The binder covered the face of a β-sheet and an adjoining loop on the small ribosomal subunit protein bS6 from Halalkalibacterium halodurans. All structures and effects on binding were computed, and none was measured.

Target sequence: MRKYEIMYIIAPNLEEAANKEIIERFNGVLTNQGAEIEKVEEMGKRRLAYEINKFREGYYVLLNVKADADAIAEFNRLIKINDNVIRVLITKDEE

Starting binder, 88 residues: PSPEERRRVDRAANRSIEEAARARVEAEREAGRPLTQEEAERVFREAEERVFAQAETPGERRLVRLMFKIIIDIQEDAQREAERRARQ

Modelled complex:
Amino acid sequence: MRKYEIMYIIAPNLEEAANKEIIERFNGVLTNQGAEIEKVEEMGKRRLAYEINKFREGYYVLLNVKADADAIAEFNRLIKINDNVIRVLITKDEE
Amino acid sequence: PSPEERRRVDRAANRSIEEAARARVEAEREAGRPLTQEEAERVFREAEERVFAQAETPGERRLVRLMFKIIIDIQEDAQREAERRARQ
Repeated sequence: MRKYEIMYIIAPNLEEAANKEIIERFNGVLTNQGAEIEKVEEMGKRRLAYEINKFREGYYVLLNVKADADAIAEFNRLIKINDNVIRVLITKDEE
Repeated sequence: PSPEERRRVDRAANRSIEEAARARVEAEREAGRPLTQEEAERVFREAEERVFAQAETPGERRLVRLMFKIIIDIQEDAQREAERRARQ
């Protein structure tokens, strides 16, 4: 298993309860695939690059996980088709 | 996470957003026109190094790199969307 940092952005128009339900669902996708979630950090609503008009507002979630590649692939597949998640970035923690 | 750790994360995220916006605005002002995608990415990568150099912990440094990756990814999507609309 390897360490990953995942950041994903939930649509800004949802209530807090809906945000938490999405977070728990995708935590469950990881743990059901055998991943260990080391940290879940709800960074909250943030407006990216307000002056440039090209960045998006959203509810930011940061995950630190230990997972194999299959767990990451399944997470990525499911979260990218979720209508309420507007962006996902997954990086290997290699520094 | 401790209150201090949360504050450090908030600062690193906010510094990344603020420096990206500042650098983009300055570069566009100097160019006298909107930046190309390649120019915007270069500006953002240079801003990343400045914010990275200011980070106090390894965790903050990793967060800065993640923030700029997502900033650049958003810029790429915005450019593709603008090109798509221009064709319609």

On the target sheet, M7, M43 and L89 formed a nonpolar patch bordered by charged residues, including R46 and R87, while the loop carried L48, Y50 and I52. The binder laid helix 3 across the patch and ran helix 1 past target R46 toward the loop. Each variant was compared with the reference, the best design up to that point, which was initially the starting binder.

Trial 1 made D10E in helix 1, where the binder's aspartate formed a salt bridge with target R46. As a variant of the reference, D10E was predicted to be a weaker binder and was not kept. It could not be placed reliably on the target. Glutamate retains the charge but adds a methylene, so the bridge may have depended on the shorter reach.

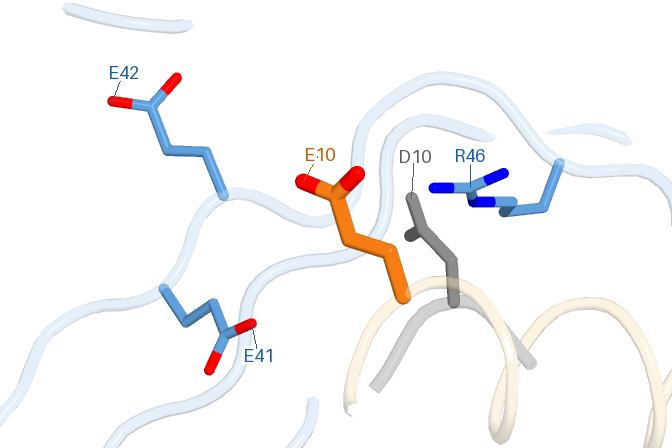
D10E with target E41, E42 and R46, showing the old side chain in gray, the new one in orange and target residues in blue. Each close-up shows one of several predicted models, with close polar atoms joined by dashes; only those that persist from model to model count as bonds in the text.

Trial 2 made L63E in helix 3, replacing a leucine that rested against target M43. Introducing it sharply lowered the predicted affinity. No dependable bound structure emerged, but a likely cause was the cost of stripping water from a carboxylate beside the nonpolar patch.

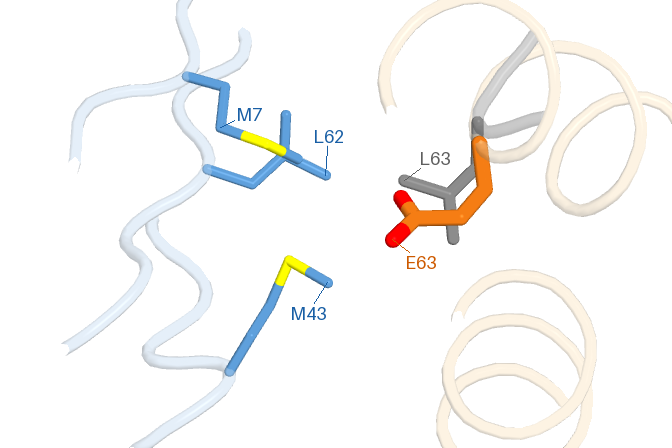
L63E, laid onto the earlier design's pose, with target M7, M43 and L62.

Trial 3 made D73L in helix 3, where the aspartate formed a salt bridge with target R87. With this mutation, computed binding went up substantially, and the variant became the reference. The leucine only grazed target V88, but the binder shifted. Its A13 and I17 met target R46, I17 traded target L48 for R47, and its R24 and L66 left target I52 and M7, respectively. The gain may have come from this reseating or from removing an aspartate whose bridge did not repay its partial burial.

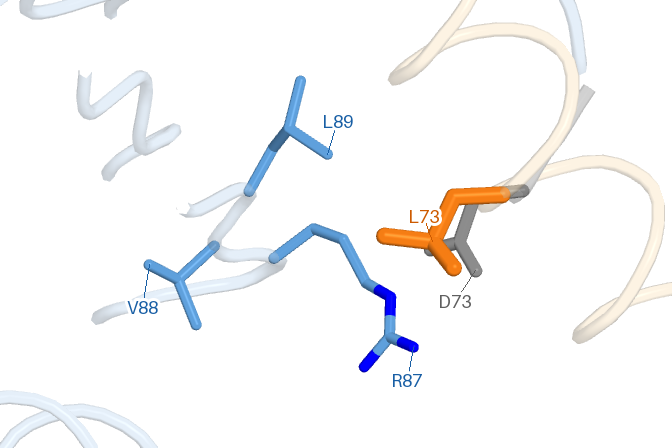
D73L with target R87, V88 and L89.

Trial 4 made L73Q, replacing the leucine that brushed target V88. The mutation left an equally good binder in the prediction, and leucine was retained. Glutamine formed a hydrogen bond to the backbone of target V88. That two such different neutral residues served alike suggested that losing the aspartate mattered more than adding a hydrophobic group.

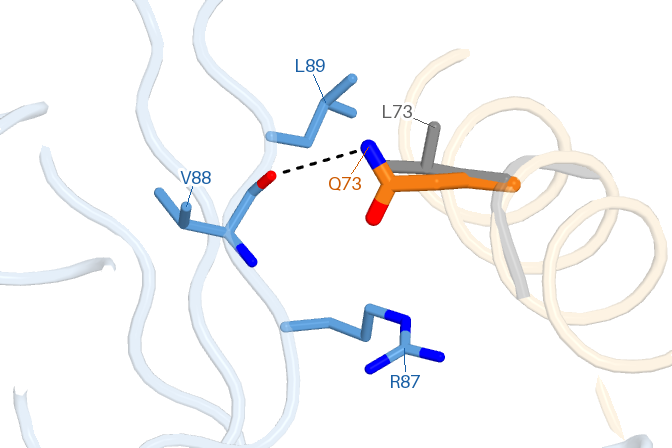
L73Q with target R87, V88 and L89.

Trial 5 combined R24E and L63I, at binder residues that lay against target Y50 and M43, respectively. When the binder took on both, its modelled engagement was severely impaired. The pose shifted, with the glutamate meeting target I52 and the isoleucine staying on M43, while binder M67 and I71 lost target Y60 and A49. Either the charge reversal near target E51 or the β-branched residue in the helix could have been responsible.

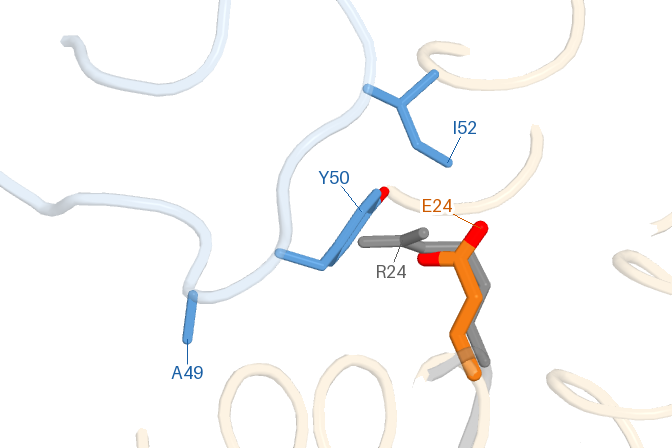
R24E with target A49, Y50 and I52.

Trial 6 made D10E in the reference now carrying L73, where binder D10 still paired with target R46. This variant was predicted to be a much weaker binder, and its position on the target was uncertain. Losses in two backgrounds supported the inference that side-chain length mattered here, even with the charge conserved.

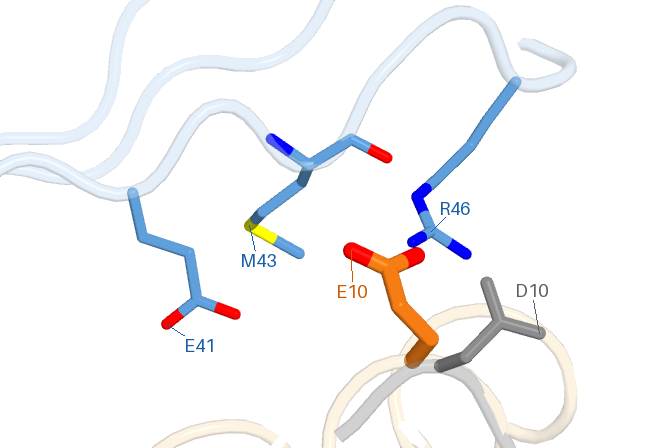
D10E, laid onto the earlier design's pose, with target E41, M43 and R46.

Trial 7 combined I70W and L73Y. Binder I70 sat on target M7, I9 and L89, while L73 skimmed target V88. Introducing the two aromatics lowered the predicted affinity. Tryptophan added target Y60 and tyrosine reached L89, but binder R62, D77 and A78 lost their packing against target E5, R87 and Y50. The rings may have propped up the middle of helix 3 at the expense of its ends, although their separate effects were unknown.

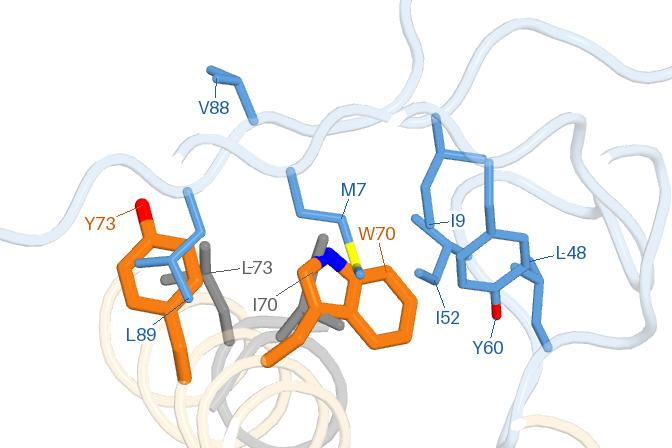
I70W and L73Y with target M7, I9, Y60, V88 and L89.

Trial 8 made I71A, shortening a helix 3 side chain that touched target A49. With this change, computed binding stayed put, and the reference kept I71. Alanine scarcely reached target A49, while binder L73 picked up target L89. The isoleucine's contact apparently contributed little, or its loss was offset.

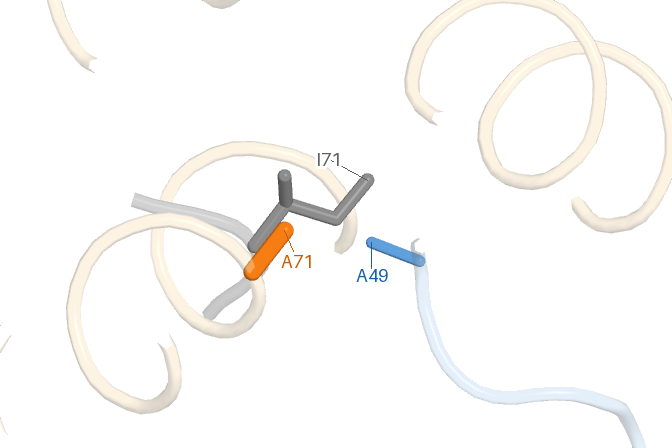
I71A with target A49.

Trial 9 made D77W in helix 3, where the aspartate lay against target R87 and formed a salt bridge with it. The mutation left a far weaker binder in the prediction, with no trustworthy pose. Unlike the bridge from binder position 73, this one may have been important, though the bulk of tryptophan could also have caused the loss.

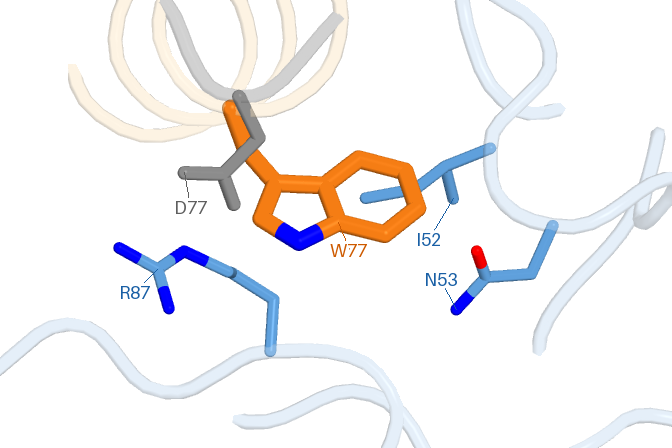
D77W, laid onto the earlier design's pose, with target I52, N53 and R87.

Trial 10 made L63W at the binder leucine touching target M43. Once the binder took on tryptophan, its expected engagement was greatly impaired. The ring contacted target M7, E41, M43 and L62 and hydrogen-bonded to E41. However, binder R62 moved from target E5 toward E41 and the like-charged K39, and binder M67 and A78 lost target M7 and Y50. Accommodating the ring probably cost more than its contacts returned.

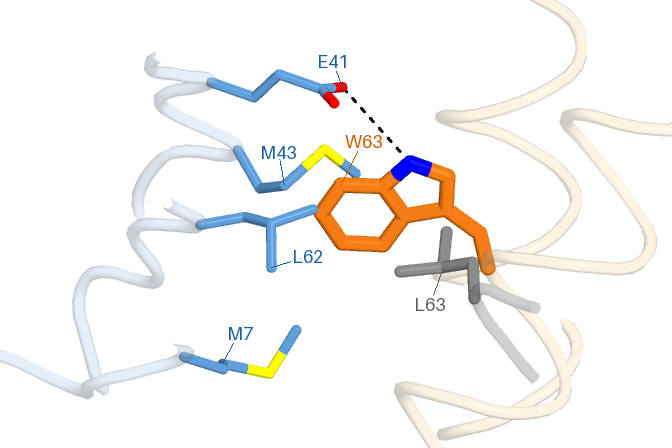
L63W with target M7, E41, M43 and L62.

Trial 11 made R24H in helix 1, where the arginine leaned on target Y50. As a variant of the reference, R24H was modelled as a weaker binder. Histidine made no lasting target contact, and binder M67 and I71 lost target Y60 and A49. It was probably too short to replace arginine, whose long chain and flat cationic tip suit an aromatic partner.

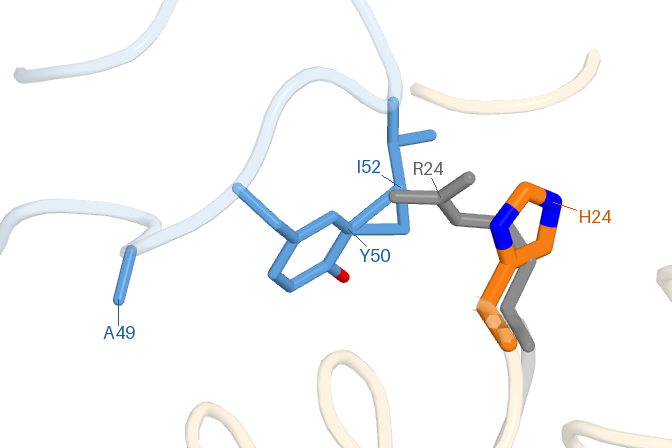
R24H with target A49, Y50 and I52.

Trial 12 combined I17Q and R62K. Binder I17 touched target R46 and R47, and binder R62 formed salt bridges with target E5 and E95. Introducing the pair lowered the computed affinity. Glutamine hydrogen-bonded to target Y60 and the backbone of R47 and A49, while lysine bridged target E5 and D93. The new hydrogen bonds may not have repaid the lost nonpolar packing, but neither mutation was tested alone.

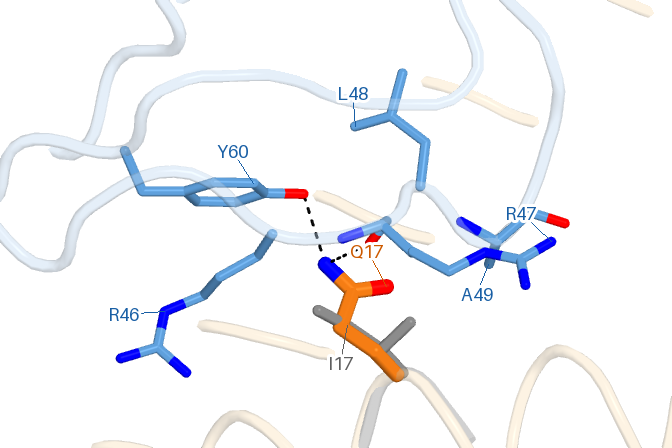
I17Q with target R46, R47, A49 and Y60.

Trial 13 combined D10F and N14E, at binder residues that held target R46 by a salt bridge and a hydrogen bond. With both made, predicted binding went down steeply. In a shifted pose, phenylalanine touched target M43, R46 and L48, glutamate touched L48, and binder A13 and I17 came away from target R46. Losing the polar grip on that arginine was a plausible cause, although the share of each mutation was unresolved.

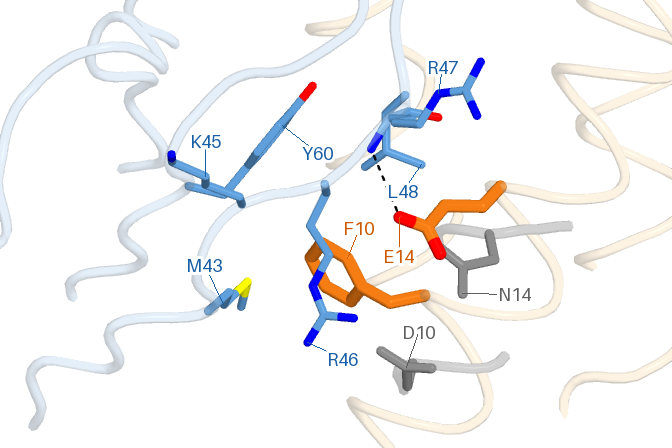
D10F and N14E, with the old binder laid onto the new pose, beside target M43, R46 and L48.

Trial 14 combined R24Q and I72L. Binder R24 contacted target Y50, whereas binder I72 had no consistent partner on the target. The pair left a weaker binder in the model. Glutamine still touched target Y50 and the leucine stayed out of contact, but binder R62 and M67 lost packing against target E5 and Y60. Glutamine may have been a poorer partner for the ring, though an indirect effect of I72L remained possible.

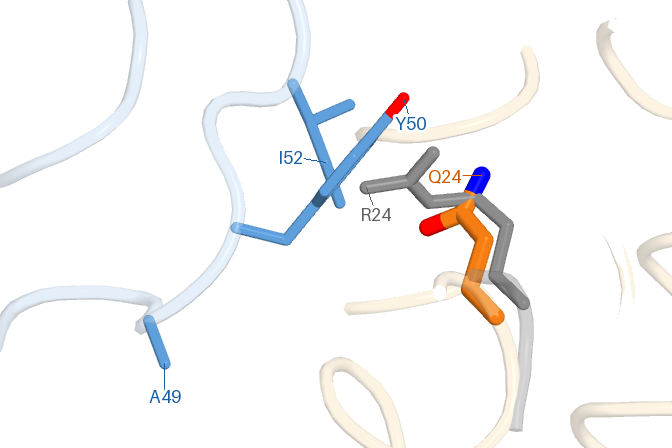
R24Q with target A49, Y50 and I52.

Trial 15 made M67R in helix 3, where the methionine nestled against target M7 and Y60. When the binder took on arginine, its predicted engagement was severely impaired. The complex could not be modelled with confidence. As with L63E, the likely difficulty was a charge placed over the nonpolar part of the sheet.

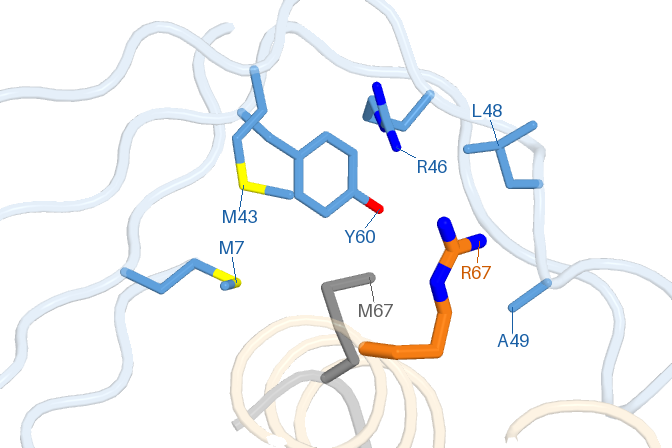
M67R with target M7, M43, R46 and Y60.

Trial 16 combined R24Q and Q75M, at two binder residues that both touched target Y50. As a variant of the reference, the double mutant was predicted to be a weaker binder. The new glutamine only brushed target E51, and methionine found no stable partner. Reduced packing around target Y50 was a plausible reason, consistent with the losses in every variant that replaced binder R24.

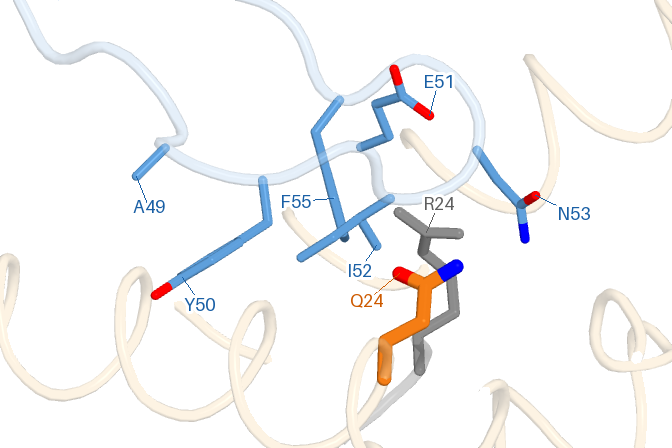
R24Q with target Y50, E51 and I52.

Trial 17 combined I70L and I74L in helix 3. Binder I70 contacted target M7, I9 and L89, and binder I74 contacted target Y50 and I52. Introducing both leucines raised the predicted affinity, and both were carried forward. Binder L70 added target Y60 and R87, L74 lay against target I52 and R87, and L73 reached target L89. Leucine branches farther from the backbone and favors helices more than isoleucine does, which may have improved the fit, but the gain could be assigned only to the pair.

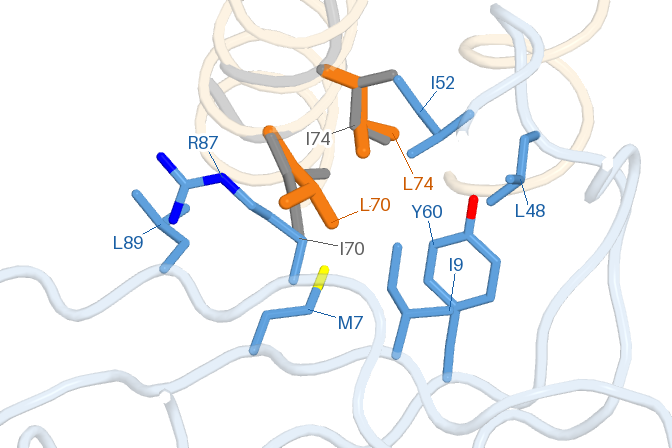
I70L and I74L with target M7, I9, I52, Y60, R87 and L89.

Trial 18 made L74E, replacing the leucine against target I52 and R87. With this mutation, modelled binding went down. Glutamate touched target Y50 and formed no salt bridge with R87, while binder L73 lost target L89. The site appeared to favor nonpolar packing despite the nearby positive charge.

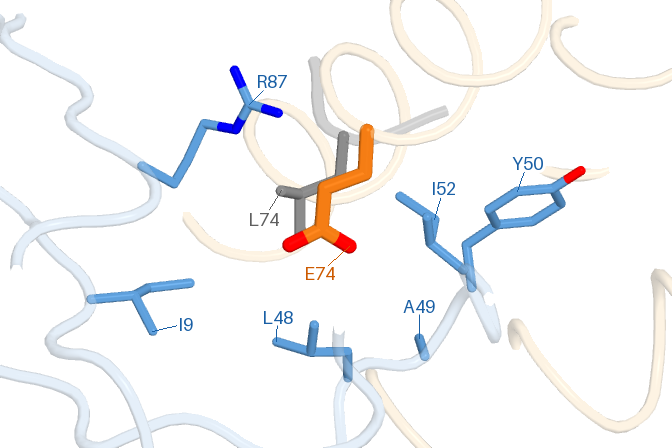
L74E with target I9, Y50, I52 and R87.

Trial 19 made F44L in helix 2, where the phenylalanine rested on target Y50. The mutation left a much stronger binder in the prediction and was kept. Leucine maintained that contact, binder R24 gained a hydrogen bond to the backbone of target A49, and binder I71 and L74 reached target Y50 and I9, although binder L63 left target M43. The smaller side chain may have let the target loop settle closer to the helices.

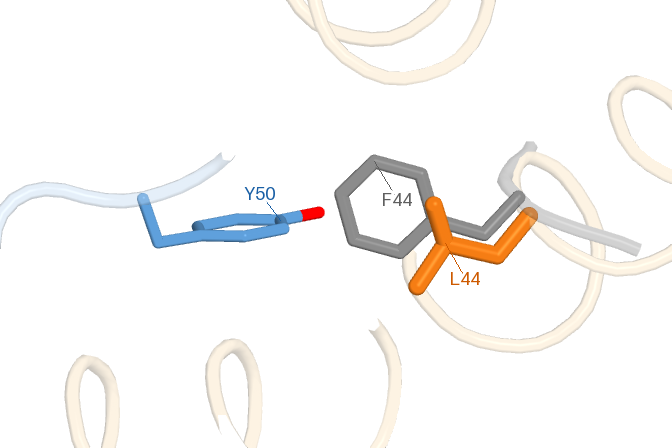
F44L with target Y50.

The best design overall carried F44L, I70L, D73L and I74L. It was predicted to bind far better than the starting binder, and its interface was modelled with confidence.

Final sequence: PSPEERRRVDRAANRSIEEAARARVEAEREAGRPLTQEEAERVLREAEERVFAQAETPGERRLVRLMFKLIILLQEDAQREAERRARQ

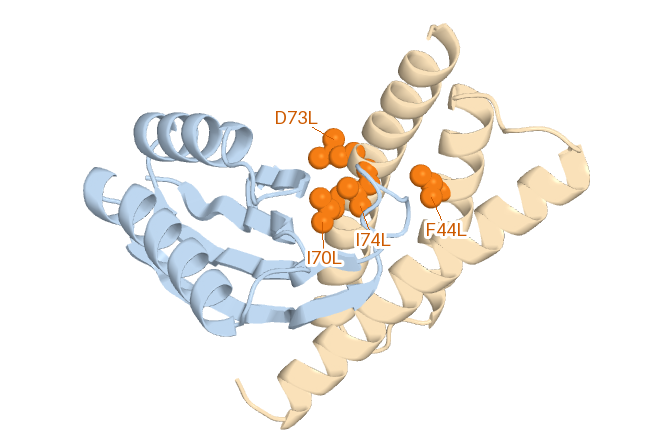
The final complex, with the target in pale blue, the binder in pale orange and side chains that differ from the start as orange spheres.

For this target, the predictions favored medium-sized nonpolar side chains along helix 3, with binder L66, M67, L70 and L74 covering target M7, I9, Y60 and L89. Binder position 73 did better with neutral leucine or glutamine than with aspartate. Around target Y50, they favored leucine over phenylalanine at binder position 44 and arginine at 24, while 71 tolerated alanine in the background tested.

At the rim, the favored designs kept binder D10, N14 and the nonpolar I17 on target R46, binder D77 on target R87, and binder R62 on target E5. The predictions argued against lengthening the binder's acid at 10, placing glutamate at 63 or 74 or arginine at 67, and using tryptophan at 63 or 77 or paired aromatics at 70 and 73. They generally favored side chains that let neighboring residues stay seated over larger ones that added contacts of their own.